Fitting a minibinder to a Chryseobacterium PLAT domain-containing protein

A phenylalanine on one strand of this Chryseobacterium PLAT domain-containing protein offered a binder both an aromatic ring to lean on and a backbone to hydrogen-bond with. Around it lay further hydrophobic side chains and several charged ones. All structures and binding effects described here were predicted by computation, and none was measured.

Target sequence: MPKVSIKNSQSASDLKVYETDVKSLADLLVYKTNSKLKAEANEAFWYIEKFDTFSDLDVYFSDSKATADVLVHFVSDDGSAGWQSEHRLKGKLTKI

Starting minibinder, 64 residues: SPEDLRDMRELGMSLEDLRYFRAYARIAKAGGPDAIRNARYTIRFYFMDEPRAAIARFIRRLLN

Structure prediction before any mutation:
């Protein structure tokens, strides 16, 4: 479900994300998709809203791992996307 | 400017798109480092992270 809107402030967001370049450190591998249908079917497939419109999930990109709710690494292959381990948010990014 | 024409050509942007991103960047820069960081993600993802070099150059011109 995640049609994602990026917020410029933490207080405006539902989810604080830290992007890691180290795949093995990520909680979630995310595939960016142009398909809203794919995003609706898989919480690891994110459709990024281009403008401030209706979204399922408002995301803020943090510069601190300590304040982040989830560590994310972006992948270019949809087959690679998914949760890498148990996480308190697993199954919750497709429901608002 | 010649740099603007290059960005439009390499990223497939209309003049309207370029004007939008310039205004957006101005607002983000006024909002400080947090707003700038998240604006970089917005621009990066608008182009779906491709072509990477052209996007990075465009972001640097807008936000640095």
């Amino acid at each position: 479900m995640p049609k994602v809107s990026i917020k410029n402030s933490q207080s405006a967001s539902d989810l604080k994300v830290y992007e890691t370049d180290v795949k093995s450190l990520a909680d979630l591998l995310v595939y960016k998709t142009n398909s809203k249908l794919k995003a609706e079917a898989n919480e690891a497939f994110w459709y990024i809203e281009k403008f401030d419109t209706f979204s399922d999930l408002d995301v803020y990109f943090s510069d601190s791992k300590a304040t982040a709710d989830v560590l994310v690494h972006f992948v270019s292959d949809d087959g690679s996307a998914g949760w890498q381990s148990e996480h308190r948010l697993k199954g919750k990014l497709t429901k608002i | 400017s010649p740099e603007d024409l290059r960005d439009m050509r390499e990223l497939g942007m209309s003049l309207e798109d370029l004007r939008y991103f310039r205004a957006y960047a101005r607002i983000a820069k006024a909002g400080g480092p947090d707003a700038i960081r998240n604006a970089r993600y917005t621009i990066r993802f608008y182009f779906m992270d491709e072509p990477r070099a052209a996007i990075a150059r465009f972001i640097r011109r807008l936000l640095n």

That phenylalanine was F61, and the binder approached it with helix 3. Binder R37 and N38 hydrogen-bonded to its backbone, while Y41 and F45 rested against it. Binder R37 and R44 paired with target D63 and E19, and Y20, on helix 2, touched target F51. Each trial modified the template, meaning the best design up to that point.

Trial 1 made G31→L/N38→Q, and predicted affinity went down. Binder G31, on helix 2, had made no steady contact, whereas N38 had touched target I6, K7, N8, Y60 and F61. The variant could not be placed reliably on the target, so there were no new contacts to explain the loss or assign it to either substitution. The starting design remained the template.

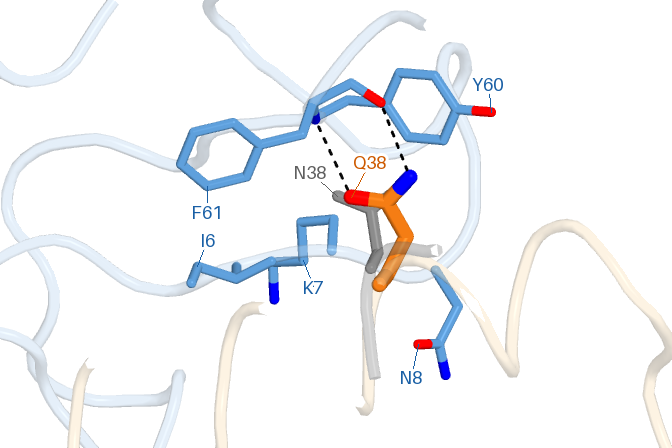
N38→Q among target I6, K7, N8, Y60 and F61, with the old side chain gray, the new one orange and target residues blue. Here and below, any dashes link polar atoms that lie close in one sampled model; the description keeps to bonds found in a majority of the models.

In trial 2, N38→Q/F45→L was a probable improvement in modelled binding. Q38 kept the hydrogen bond to the target F61 backbone and the neighbours of N38 except I6. The smaller L45 gave up target I6 and K32 but stayed against I48, F61 and F74, a hydrophobic cluster well suited to leucine. Elsewhere, binder Y20 gained contact with target K50 and a hydrogen bond to the F51 backbone, and Y24 reached F51, while D34 left Y60 and R37 lost its salt bridge to D63. The binder may have settled differently, though neither substitution could be credited alone. Both entered the template.

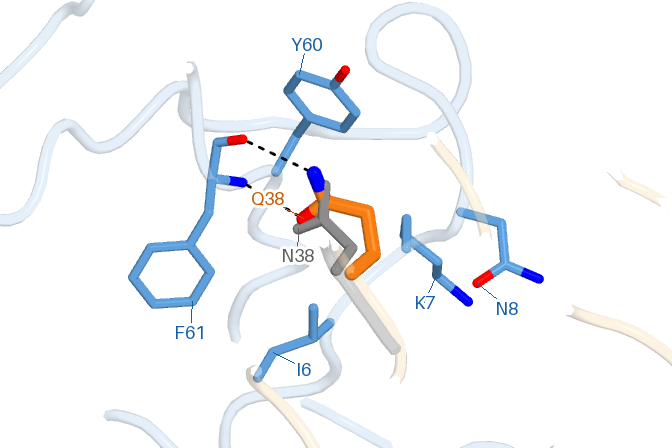
N38→Q beside target I6, K7, N8, Y60 and F61.

Given Q38→W/T42→W, the trial 3 variant was expected to fall far short of the template. Q38 had supplied an amide to the target F61 backbone, and binder T42 had only grazed target I6 and I48. No dependable binding mode emerged. Two indoles one helical turn apart probably crowded the face of helix 3 that lay against the target.

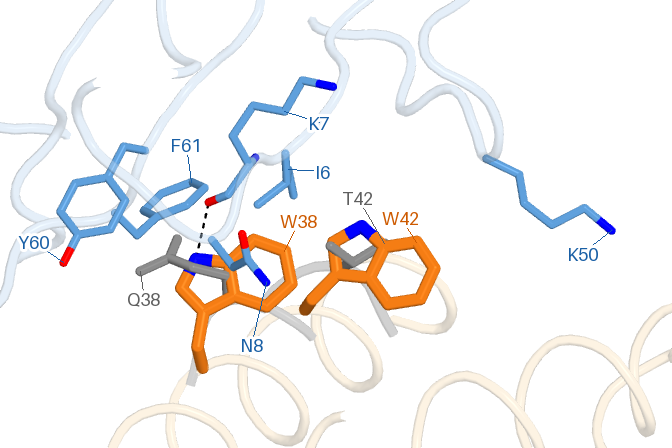
Q38→W/T42→W with target I6, K7, N8, K50, Y60 and F61.

The computed outcome of Y41→R/R44→Y/L45→F, in trial 4, was a severely destabilized complex. Binder Y41 had hydrogen-bonded to target E19 and leaned on F61, and R44 had formed a salt bridge with the same glutamate. The variant had no reliable placement. Since phenylalanine at 45 had been accommodated in the starting design, exchanging the ring and the charge around E19 was the likelier cause.

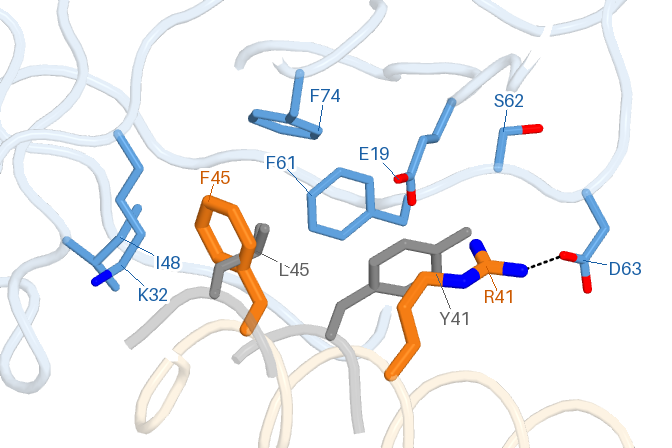
L45→F and Y41→R near target E19, K32, I48, F61, D63 and F74.

Trial 5 introduced R19→E, and predicted affinity stayed about level. This helix 2 position made no steady target contact with either side chain, which probably explained why reversing its charge mattered so little. The template kept its arginine.

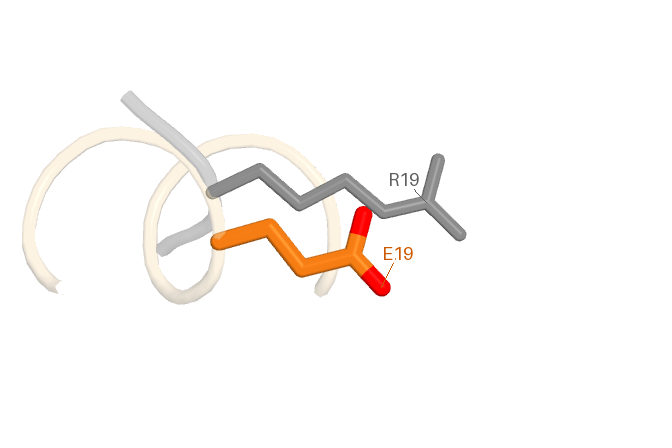
R19→E, with no target residue near enough to draw.

In trial 6, D7→F/E50→L came out as a likely gain in predicted binding. Neither binder position, 7 on helix 1 or 50 in a loop, steadily touched the target before or after. Binder Y20 moved its hydrogen bond from the backbone of target F51 to that of K50, and Y24 lost F51. Those shifts did not obviously explain the gain, which may have been indirect. Both substitutions were carried forward.

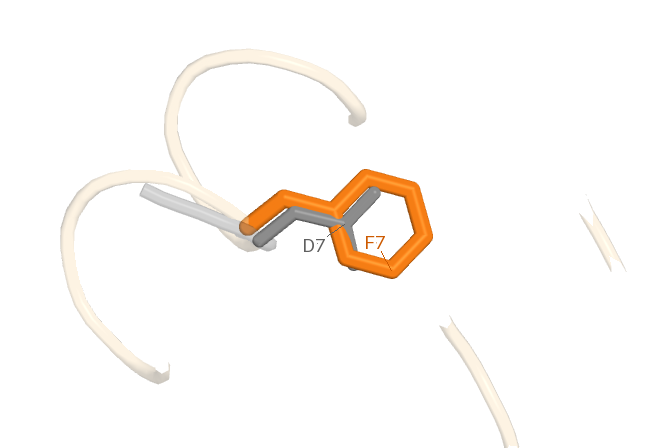
D7→F, with no target residue within drawing range.

With Q38→E/L45→P, the trial 7 variant was predicted to bind much more weakly than the template, and its position on the target was uncertain. Glutamate lacks the amide donor with which Q38 could bond to the target F61 backbone. Proline probably distorted helix 3 just where L45 had met target I48, F61 and F74. Either could have been enough.

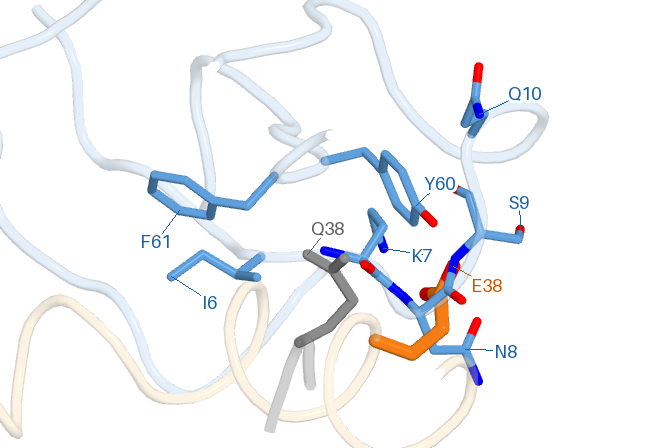
Q38→E near target I6, K7, N8, Y60 and F61, with the variant laid onto the earlier design's pose.

The effect of R37→K, in trial 8, was to destabilize the modelled complex. Arginine had hydrogen-bonded to target Y60 and the F61 backbone while lying against D63. Lysine stayed against D63 and formed a salt bridge with it, but lost both hydrogen bonds. Positive charge alone was apparently insufficient, as the broad guanidinium could reach several partners at once. R37 stayed.

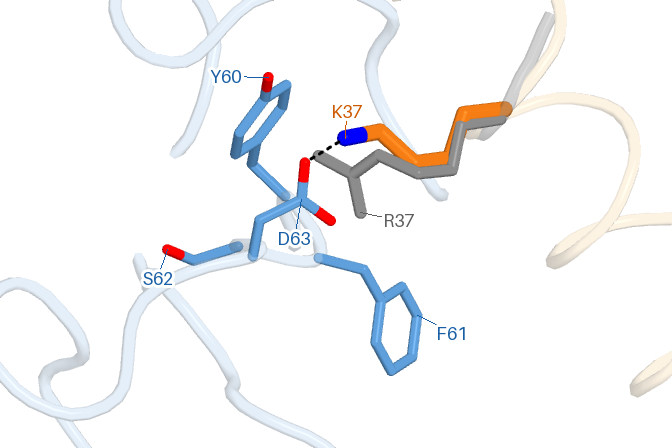
R37→K beside target Y60, F61, S62 and D63.

Trial 9 made M48→P, and predicted affinity dropped sharply. From the loop after helix 3, methionine had reached target K32 and F74. With proline, no convincing complex was obtained. The short ring probably could not span that distance, and it may also have constrained the loop.

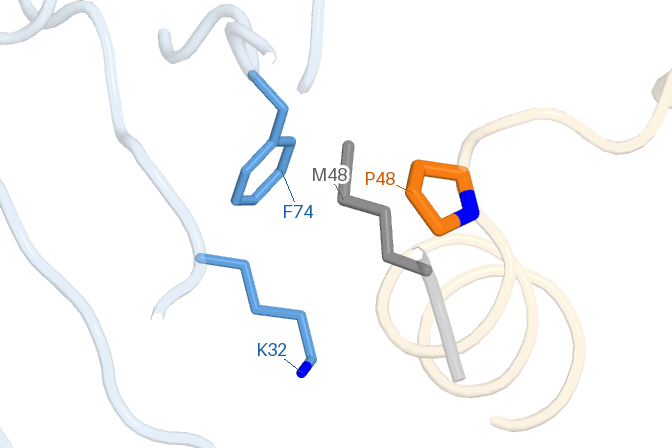
M48→P with target K32 and F74.

In trial 10, D17→W/R37→V/L45→I was a probable major setback for computed binding. Binder D17, on helix 2, had formed a salt bridge with target K50, and R37 had bonded to Y60 and F61. Neither replacement could offer that chemistry, and isoleucine changed the shape presented to target I48, F61 and F74. With no trustworthy model of the complex, the three effects could not be separated.

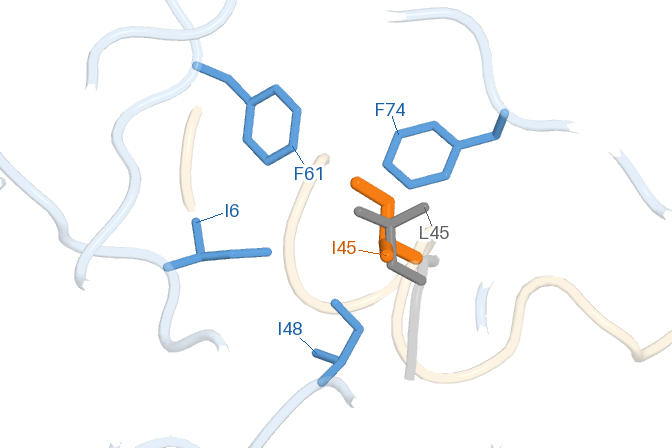
L45→I among target I6, I48, F61 and F74.

Given R44→E, the trial 11 variant was expected to bind far less well than the template, and it found no reliable placement. Binder R44 had paired with target E19, so the substitution presumably turned attraction into repulsion. The same charge reversal had made little difference at binder position 19, which had no such partner.

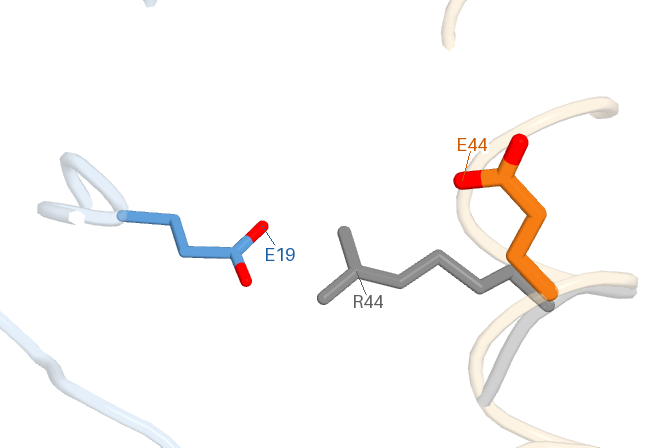
R44→E opposite target E19.

The predicted result of T42→W/Y46→E, in trial 12, was a much less stable complex, with no well-defined binding mode. Binder Y46 had lain against target I48 and K50, with a backbone hydrogen bond to K32. Glutamate might have complemented the lysines but could hardly replace the ring against isoleucine. Tryptophan at 42 again accompanied a large loss, suggesting limited room near target I6 and I48, although it was never tested alone.

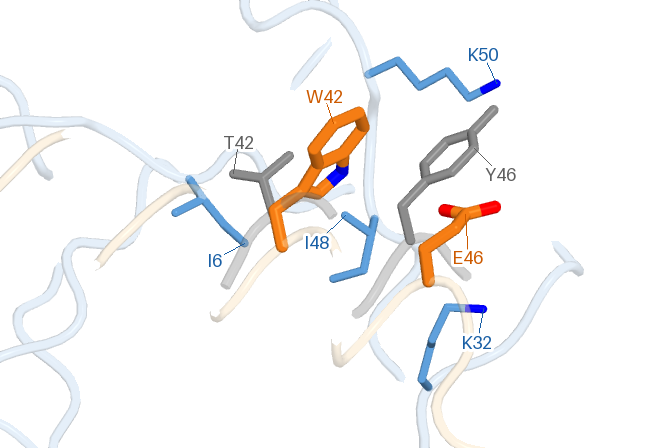
T42→W/Y46→E near target I6, K32, I48 and K50.

Trial 13 combined L5→E/I27→T/G31→L, and predicted affinity rose. Binder positions 5 and 27, on helices 1 and 2, made no steady target contact before or after, while L31 newly brushed target N8. So light a touch scarcely explained the gain. G31→L had also been part of the loss in trial 1, so its effect may have depended on the surrounding sequence. All three joined the template.

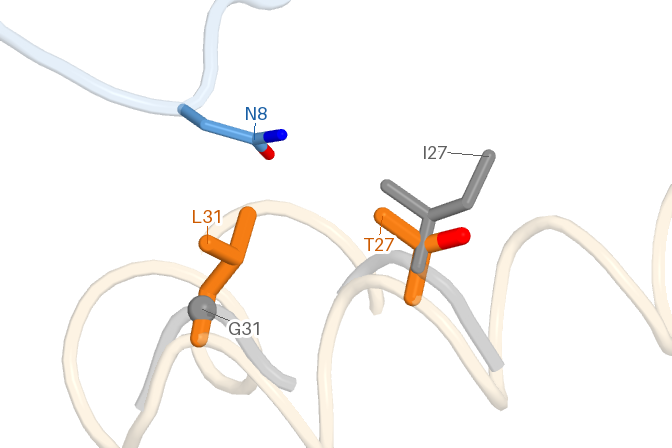
G31→L and I27→T, with target N8.

In trial 14, A35→I/Y41→F looked seriously damaging to modelled binding and left the complex poorly defined. Binder A35 had sat against target N8, where a branched side chain might not fit. Phenylalanine preserved the ring that Y41 had set against target F61 but removed the hydroxyl that bonded to E19. Both explanations remained plausible.

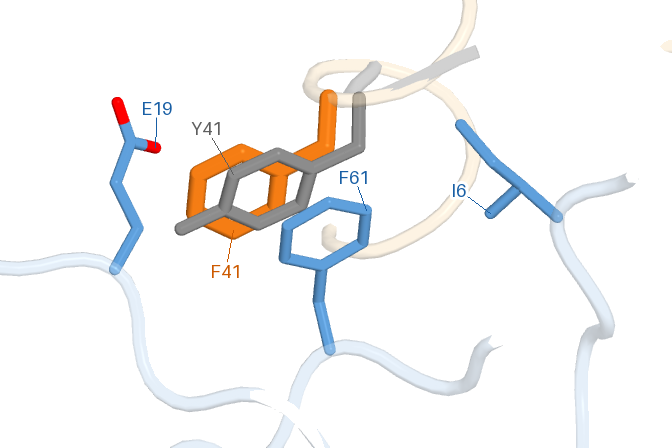
Y41→F beside target I6, E19 and F61.

With Y24→L, the trial 15 variant was expected to surpass the template in binding. The helix 2 tyrosine had by then only skimmed target N8, and leucine made no steady target contact. No new interaction at this position accounted for the gain, though leucine may have suited the helix better. L24 was retained.

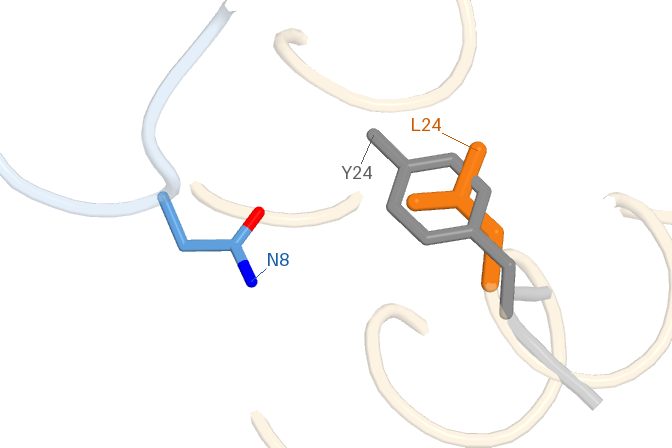
Y24→L, with target N8.

The computed effect of D34→L/R37→W/M48→D, in trial 16, was strong destabilization, and the binder could not be positioned with confidence. Replacing binder D34 removed a like charge near target D63. However, R37 had been bonding to target Y60 and F61 and was again salt-bridged to D63, while M48 had rested on K32 and F74. Losing the guanidinium and putting a carboxylate near F74 probably outweighed any relief.

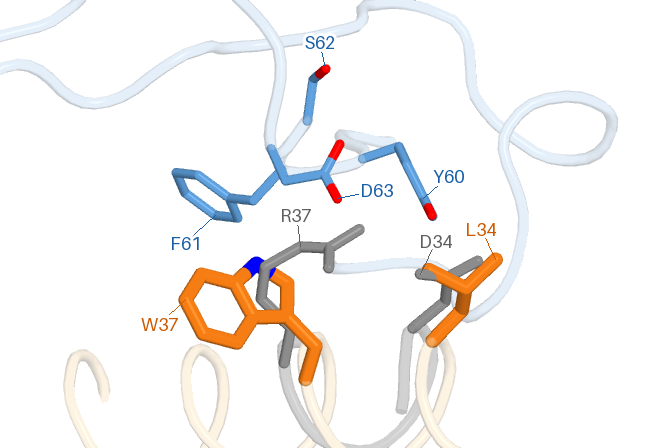
R37→W and D34→L near target Y60, F61, S62 and D63.

Trial 17 made Q38→D/L45→V, and predicted affinity fell steeply, leaving no credible placement. Aspartate, like glutamate, lacked the side-chain donor that asparagine and glutamine could offer the target F61 backbone. Valine was shorter than L45 and less suited to a helix, and may have underfilled the space against target I48, F61 and F74. The template was unchanged.

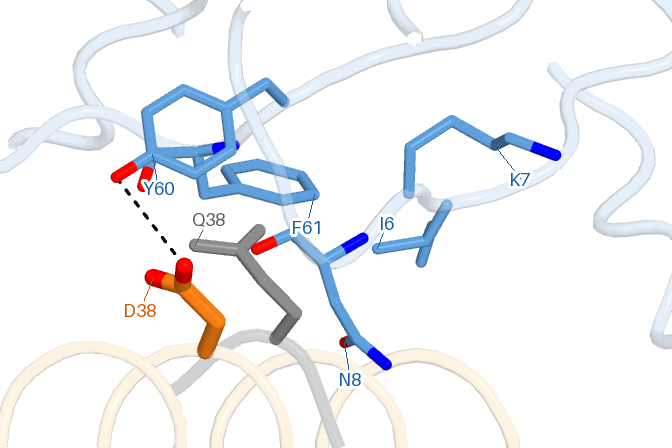
Q38→D among target I6, K7, N8, Y60 and F61.

The best design was therefore the trial 15 variant, carrying L5→E/D7→F/Y24→L/I27→T/G31→L/N38→Q/F45→L/E50→L. It was predicted to bind far better than the starting design, through a confidently modelled interface.

Final sequence: SPEDERFMRELGMSLEDLRYFRALARTAKALGPDAIRQARYTIRLYFMDLPRAAIARFIRRLLN

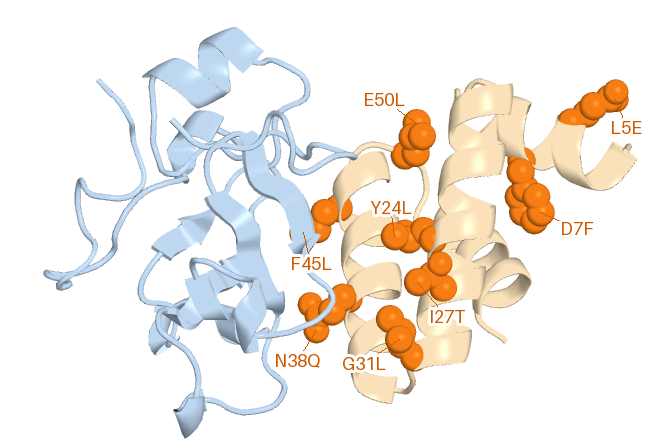
The whole final complex, with the target pale blue, the binder pale orange and side chains that differ from the start as orange spheres.

The predictions favored a binder whose helix 3 matched the target's polar groups and hydrophobic cluster in turn. The clearest preferences, from single substitutions, were arginine over lysine at binder position 37, facing target Y60, F61 and D63; arginine over glutamate at 44, opposite target E19; and methionine over proline at 48, against target K32 and F74.

Combined substitutions suggested, less firmly, a neutral amide at binder position 38 for the target F61 backbone, tyrosine at 41 for E19 and F61, leucine at 45 for I48, F61 and F74, and a ring at 46 for I48 and K50. Binder D17 and Y20 completed the interface at target K50 and F51. The changes to avoid appeared to be acids at 38, 44, 46 or 48, extra bulk at 35, 38 or 42, and proline or β-branched residues at 45. The predicted gains mostly came from changes at or beyond the rim, with these central contacts left in place.